Student: The surface this binder covers runs from several strands across to an acidic helix and a nearby loop. The target is an HTH hxlR-type domain-containing protein from Paracoccaceae: MLYTYRNRNSDCPYEMALGLVSKRWKPRILAILSEQTLRYGDLKDALEGVSDKVLTGALDDLTRDGLISRTAFAVIPPRVEYALTPQGETLLEALEPLANWAKQENGR

The starting design is an 84-residue minibinder: SDERIILIARLNNEIEFLRSFIGRKFVESRLKRAKRRISKLLDMAEELGEDVSEEREVLEGLDKEKIREMIRMIEDLIRRLEAQ

Structure prediction before any mutation:
């Protein structure tokens, strides 16, 4: 059986789901945006150590996959914001048992 | 104002989130996060001069049966913001 999400496909649903968040910063971006809409600079500040290249790439991937949205406001000076989408939120919720597993392994 | 334009867009996004609960399995953690986000947007509306006391009351008691009511209240708030 082939599992499909947007223009992605796999015969393994585990590979399909994890592929959406496999890069280092993607789960953290989803979690941060679940609490509020943020600008690029706010995201970079919250993700200590991330380079512009890596952050831009992660945001582009997440936007393409429909997990976050990018809104460019027609204001002066121009303002761009990122927000979690309903689909991104459901994926974040699916990650919670995995995060809980990691917390238990560390006594948290 | 620029703040008004931004607030309206964010409120519309939250309507989309609230609509996503309709006809689907209800997940409390999603609702709790939505309540926190909407509360911050009501703070913004209040800073812009809106009386949001009724919206806060409905938000505090928000559950799956009140989703459509909350959507209507946010739509009304957007109309008030647009009228200014």
């Amino acid at each position: 059986m082939l599992y499909t999400y947007r223009n992605r496909n796999s015969d393994c649903p585990y590979e399909m789901a994890l592929g959406l968040v496999s890069k280092r910063w993607k789960p953290r971006i989803l979690a941060i945006l679940s609490e509020q809409t943020l600008r690029y600079g706010d995201l970079k500040d919250a993700l200590e150590g991330v380079s512009d290249k890596v952050l831009t790439g992660a945001l582009d991937d997440l936007t393409r996959d429909g997990l976050i949205s990018r809104t460019a406001f027609a204001v002066i000076p121009p303002r761009v914001e990122y927000a979690l989408t309903p689909q991104g939120e459901t994926l974040l919720e699916a990650l919670e048992p995995l995060a809980n597993w990691a917390k238990q392994e560390n006594g948290r | 104002s620029d703040e008004r334009i931004i607030l309206i867009a964010r409120l519309n996004n939250e309507i989309e989130f609230l609509r996503s609960f309709i006809g689907r399995k209800f997940v409390e953690s999603r609702l709790k996060r939505a309540k926190r986000r909407i509360s911050k947007l009501l703070d913004m509306a209040e800073e812009l001069g809106e009386d949001v006391s009724e919206e806060r009351e409905v938000l505090e008691g928000l559950d799956k049966e009140k989703i459509r009511e909350m959507i209507r209240m946010i739509e009304d708030l957007i109309r008030r913001l647009e009228a200014q």

Tutor: Its first helix lies over the strands and reaches the acidic helix, while its second presents basic side chains to that helix and the loop. All structures and outcomes here are computed predictions, untested by experiment.

Student: The first mutant combines M44Q in binder helix 2 with D63T in a loop. Neither original residue keeps contact with the target. What is the predicted consequence for engagement?

Tutor: Probably no change. Both replacements also stay clear of the target, though binder R33 loses its contact with target S34. The starting design remains the current lead.

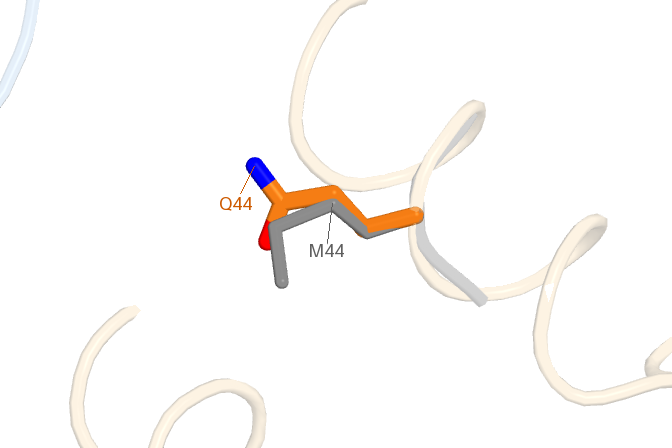
M44Q has no target residue near enough to draw; close-ups show old side chains in gray, new ones in orange and target residues in blue. Throughout, dashed lines are the polar contacts of just the one model drawn; some don't hold up in repeat predictions, and the text doesn't count them.

Student: How do D2F and R33N together change binding? Binder D2, in helix 1, touches target V75; R33, in helix 2, meets target S34 and forms salt bridges with E89 and E93.

Tutor: They erode predicted binding severely. The mutant cannot be placed reliably on the target. Lost salt bridges are a plausible cause, but this pair alone cannot separate the mutations.

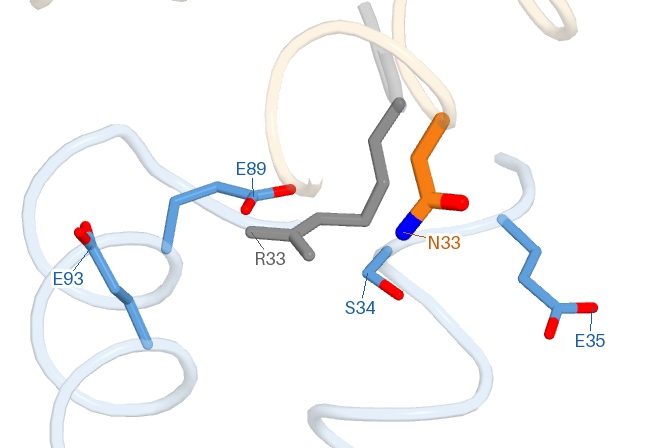
R33N is shown with target S34, E35, E89 and E93.

Student: R37, in binder helix 2, hydrogen-bonds to the backbone of target S34 and rests against E35. Is R37S stronger or weaker?

Tutor: Much weaker, by prediction, with no dependable bound arrangement. Serine is probably too short to reach that backbone.

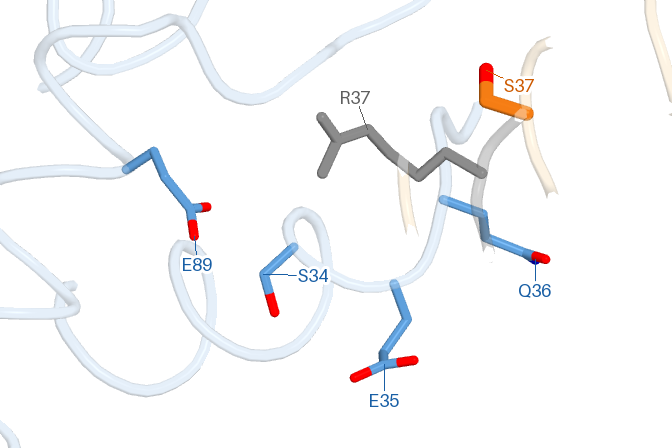
R37S is shown with target S34, E35, Q36 and E89.

Student: Binder loop residue R24 has no lasting target contact. What does R24K do to the strength of the complex?

Tutor: Nothing notable is predicted. Lysine keeps the positive charge and likewise finds no steady partner.

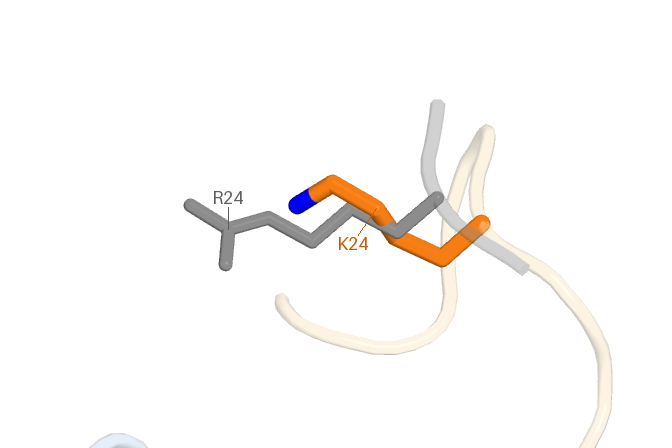
R24K is shown with no target residue in drawing range.

Student: I need a binder at least as good as the current lead. Does D2L, replacing the aspartate against target V75, clear that bar?

Tutor: Yes, it is expected to match the lead, though it is not carried forward. Leucine also touches V75, so that contact seems not to need a charge.

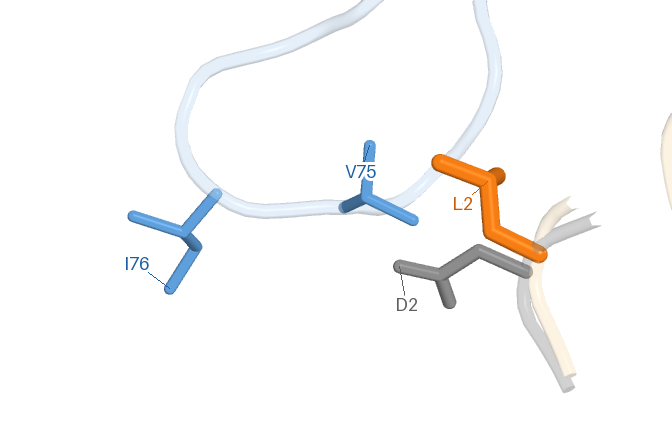
D2L appears beside target V75 and I76.

Student: Does R33N alone hurt or help? It replaces the arginine that touches target S34 and pairs with E89 and E93.

Tutor: It hurts predicted binding badly, leaving the binder's placement uncertain. Short, neutral asparagine cannot make those salt bridges, and this mutation would suffice to explain the earlier result with D2F.

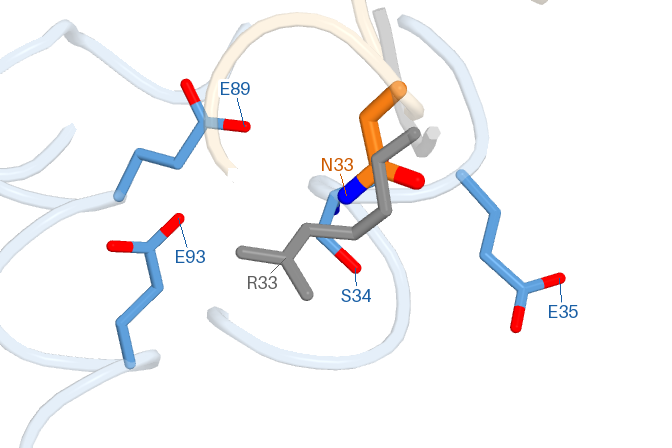
R33N appears beside target S34, E35, E89 and E93.

Student: What should I expect from I6F with R37P? I6, in binder helix 1, lies against target F73 and R79, while R37 meets target S34 and E35.

Tutor: Probably far weaker engagement, and no trustworthy complex emerges. Proline removes arginine's hydrogen bond and may distort helix 2. Phenylalanine might crowd the strands, but its share is unknown.

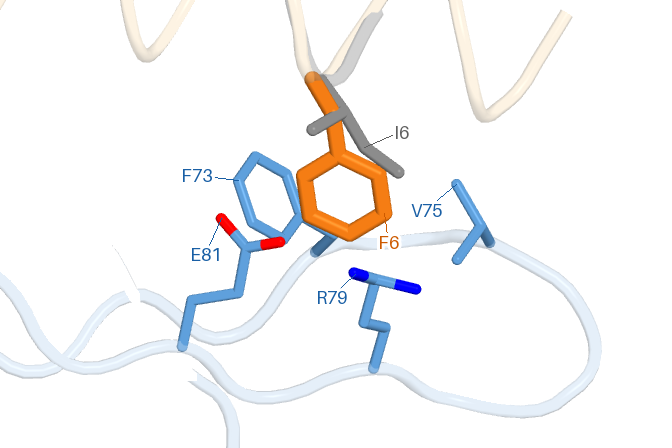
I6F, laid onto the earlier design's pose, is shown with target F73, V75, R79 and E81.

Student: R30, in binder helix 2, lies along target E89 and E93, forming a salt bridge with E89. How does R30Q change binding?

Tutor: It erodes predicted binding, and the new contacts cannot be read reliably. Glutamine may offer too little, lacking the charge while ending in a polar amide.

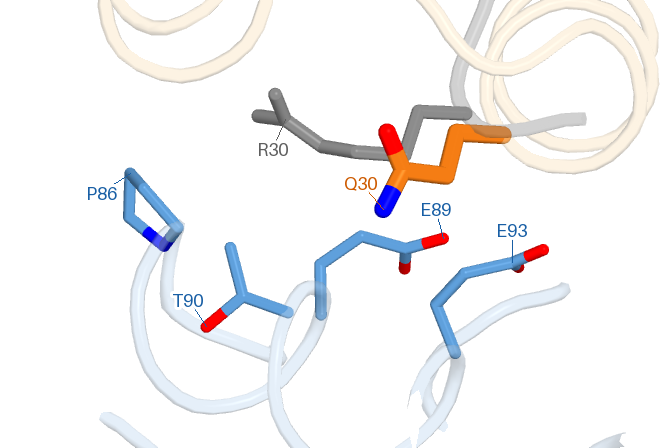
R30Q is shown with target P86, E89, T90 and E93.

Student: F17, in binder helix 1, covers target L84, T85, P86 and E89. Is F17W stronger or weaker?

Tutor: Weaker in the prediction, with no well-defined docking. The larger indole ring may not fit where the target's acidic helix begins.

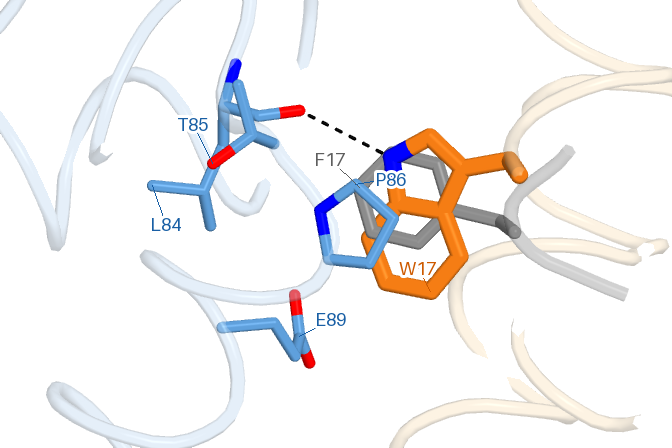
F17W is shown with target L84, T85, P86 and E89.

Student: What do A9H and F17M together do to the complex? A9, also in binder helix 1, touches target F73, and F17 covers the patch just described.

Tutor: They are predicted to strengthen it greatly, and this mutant becomes the current lead. H9 hydrogen-bonds to target T71 and nestles against T71 and F73. M17 contacts target P86 and E89, while binder R30 loses its salt bridge to E89. Histidine's reach and methionine's flexibility could both contribute, so neither gets sole credit.

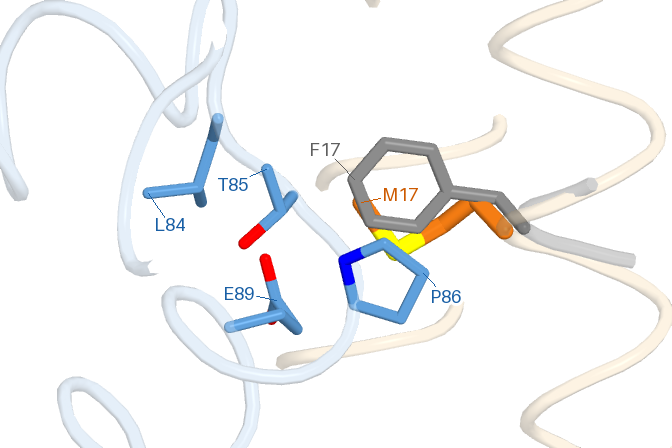
F17M appears beside target L84, T85, P86 and E89.

Student: Does H9M at least equal this lead? It replaces the histidine that meets target T71 and F73.

Tutor: No, its predicted binding falls short. Methionine keeps F73 but loses T71, although binder R30 regains its salt bridge to target E89. This suggests that histidine's hydrogen bond and fit against T71 matter.

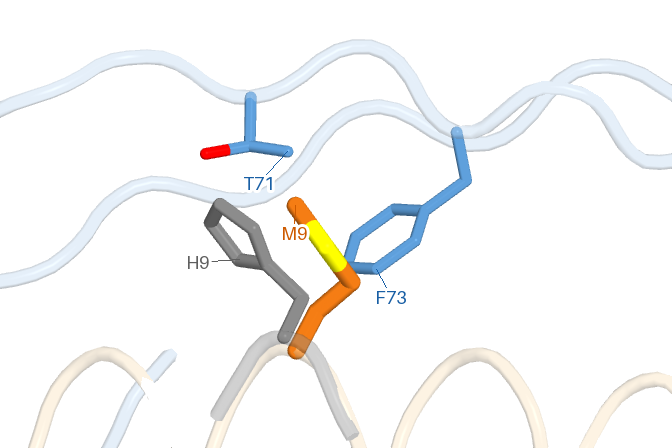
H9M is shown with target T71 and F73.

Student: In the current lead, binder R30 lies against target E89 and E93, with a salt bridge to E93. Does R30M hurt or help?

Tutor: It helps predicted binding and is carried forward. M30 spreads across target E89, T90 and E93. Binder F21 gains contact with E89, while binder V27 loses E93. Since glutamine did poorly here, albeit in the starting design, nonpolar contact may be worth more than charge. Even glutamates have methylene groups to lean on.

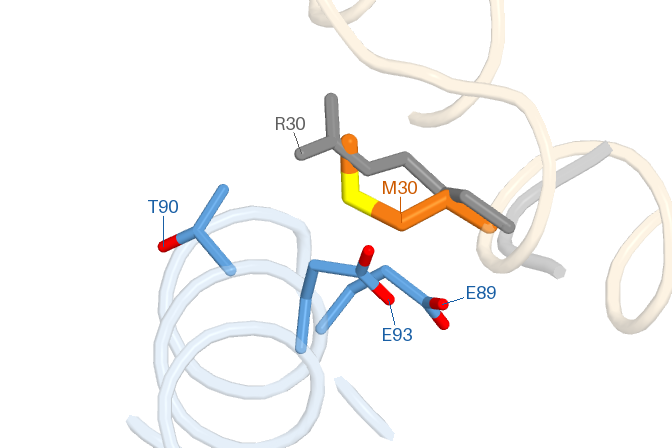
R30M is shown with target E89, T90 and E93.

Student: What is the forecast for I5V with R37V? I5, in binder helix 1, only grazes target F73. R37 now touches target S34, E35 and Q36, keeps its backbone hydrogen bond and pairs with E89.

Tutor: Probably much weaker engagement. V5 still grazes F73, but V37 retains only E35. Losing arginine's hydrogen bond and salt bridge is the likelier cause, consistent with R37S alone.

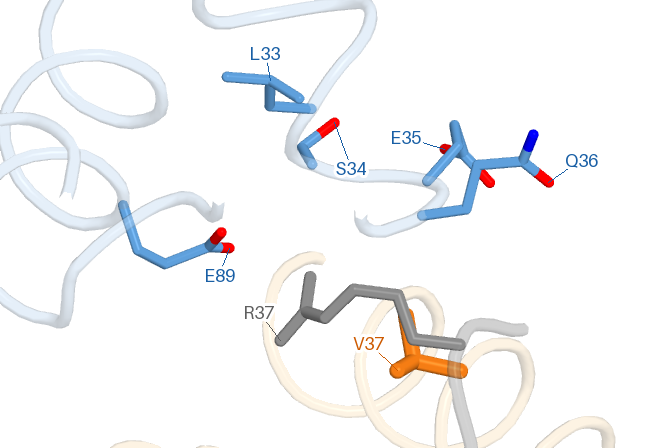
R37V is shown with target L33, S34, E35, Q36 and E89.

Student: F21, in binder helix 1, leans on target E89. How does F21V alter binding?

Tutor: It lowers predicted binding. Valine has no steady target contact, presumably because it is too short. The neighbors also shift: binder S20 loses target P86, and binder M30 trades T90 for a backbone hydrogen bond with E93. Binder M17 and R24 pick up target L84 and T90, respectively, apparently without compensating.

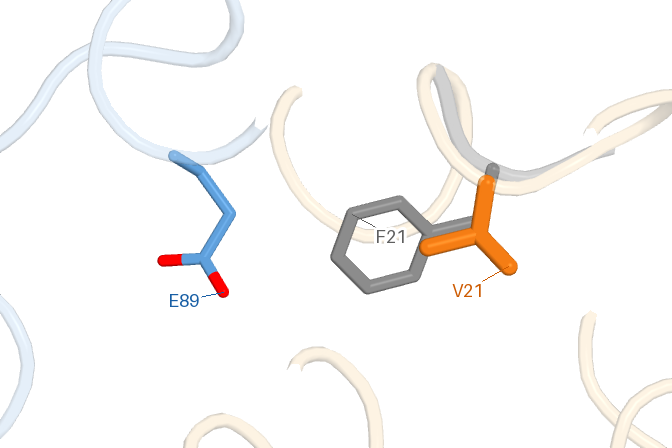
F21V appears beside target E89.

Student: Binder R24 just brushes target T90 in the current lead. Is R24Q stronger or weaker?

Tutor: Neither; predicted binding is about equal, so the lead stands. Glutamine brushes T90 too, suggesting that this loop position needs no positive charge.

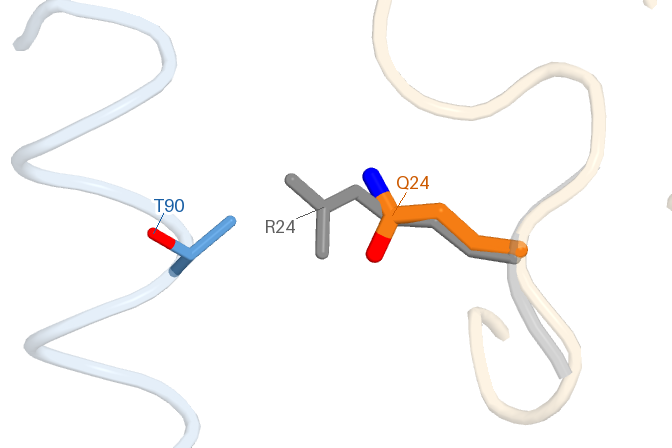
R24Q appears beside target T90.

Student: R10, in binder helix 1, forms a salt bridge with target E81 but sits near the like-charged target R79. What does R10S do to the complex?

Tutor: Nothing notable to its computed strength, and the lead is unchanged. Serine hardly reaches E81, while binder K40 settles against target Q36. Losing an attraction and a repulsion together may roughly cancel.

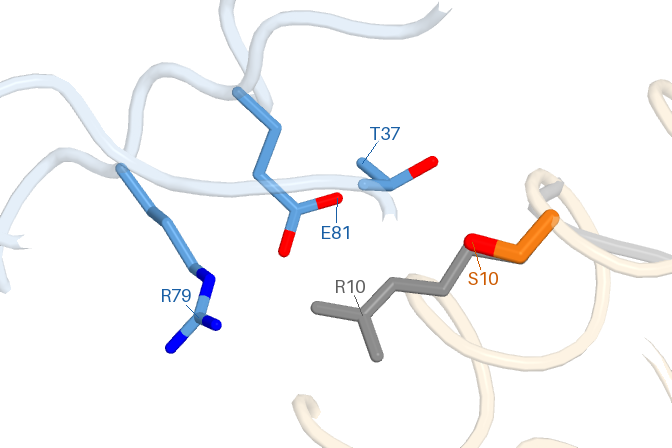
R10S is shown with target T37, R79 and E81.

Student: Does M17F with R33N hold up against the current lead? Binder M17 touches target T85, P86 and E89; R33 now pairs with target E89, E93 and E96 and contacts L92.

Tutor: No, it is predicted to fall far short, with no credible binding geometry. R33N was already very costly alone, so the effect of restoring phenylalanine cannot be judged.

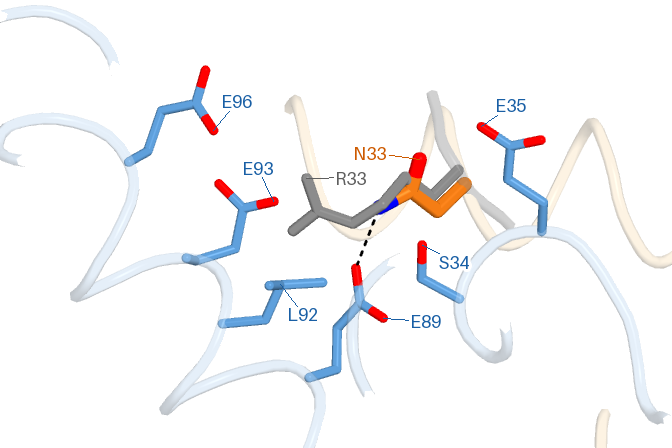
R33N is shown with target S34, E35, E89, L92, E93 and E96.

Student: F26, in a binder loop, makes no sustained target contact. Does F26N hurt or help?

Tutor: It helps predicted binding, and this mutant becomes the current lead. N26 only skims target E93, so the contacts do not explain the gain. Asparagine may simply suit the loop better.

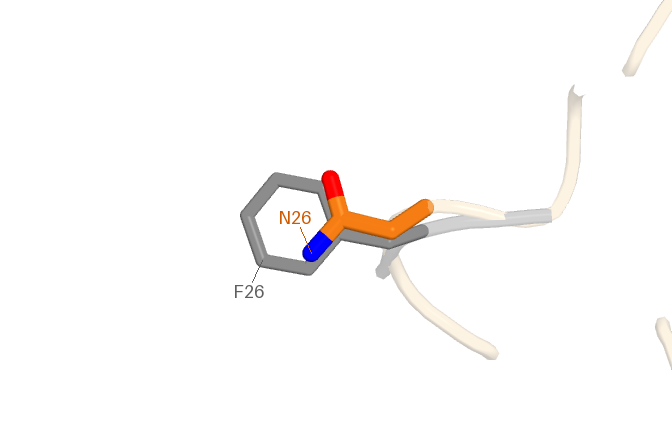
F26N is shown with no target residue close enough to draw.

Student: Which design ranks best overall?

Tutor: The one carrying A9H, F17M, F26N and R30M, which ranks far above the start and has a confidently predicted interface: SDERIILIHRLNNEIEMLRSFIGRKNVESMLKRAKRRISKLLDMAEELGEDVSEEREVLEGLDKEKIREMIRMIEDLIRRLEAQ

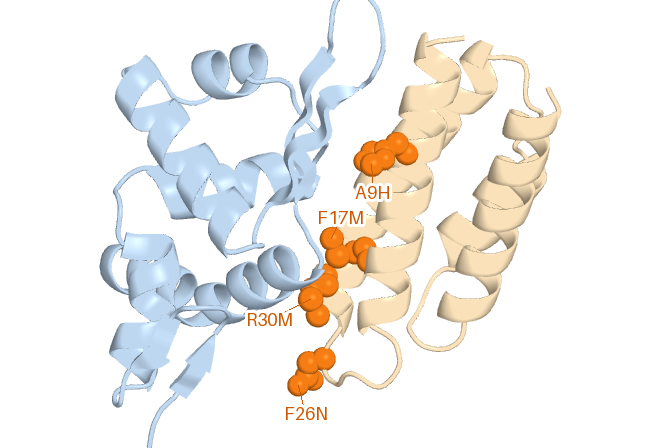
The whole final complex shows the target in pale blue and the binder in pale orange, with side chains that differ from the start as orange spheres.

Student: So what does this target want from a binder?

Tutor: The predictions favor arginines at binder positions 33 and 37. R33 pairs with target E89 and E93, while R37 reaches the S34 backbone and E89. They also favor histidine at 9, hydrogen-bonding to target T71 beside F73, and nonpolar side chains along the acidic helix: phenylalanine at 21, methionine at 30 and possibly methionine at 17, whose contribution is never isolated. In the loop, asparagine is preferred to phenylalanine at 26.

They disfavor shortening either key arginine, as well as methionine at 9, tryptophan at 17, valine at 21 and glutamine at 30. Binder positions 2, 10, 24, 44 and 63 look more forgiving. Overall, the predictions favor long, positive side chains where they can reach the target's carboxylates and backbone, with close nonpolar contact beside them.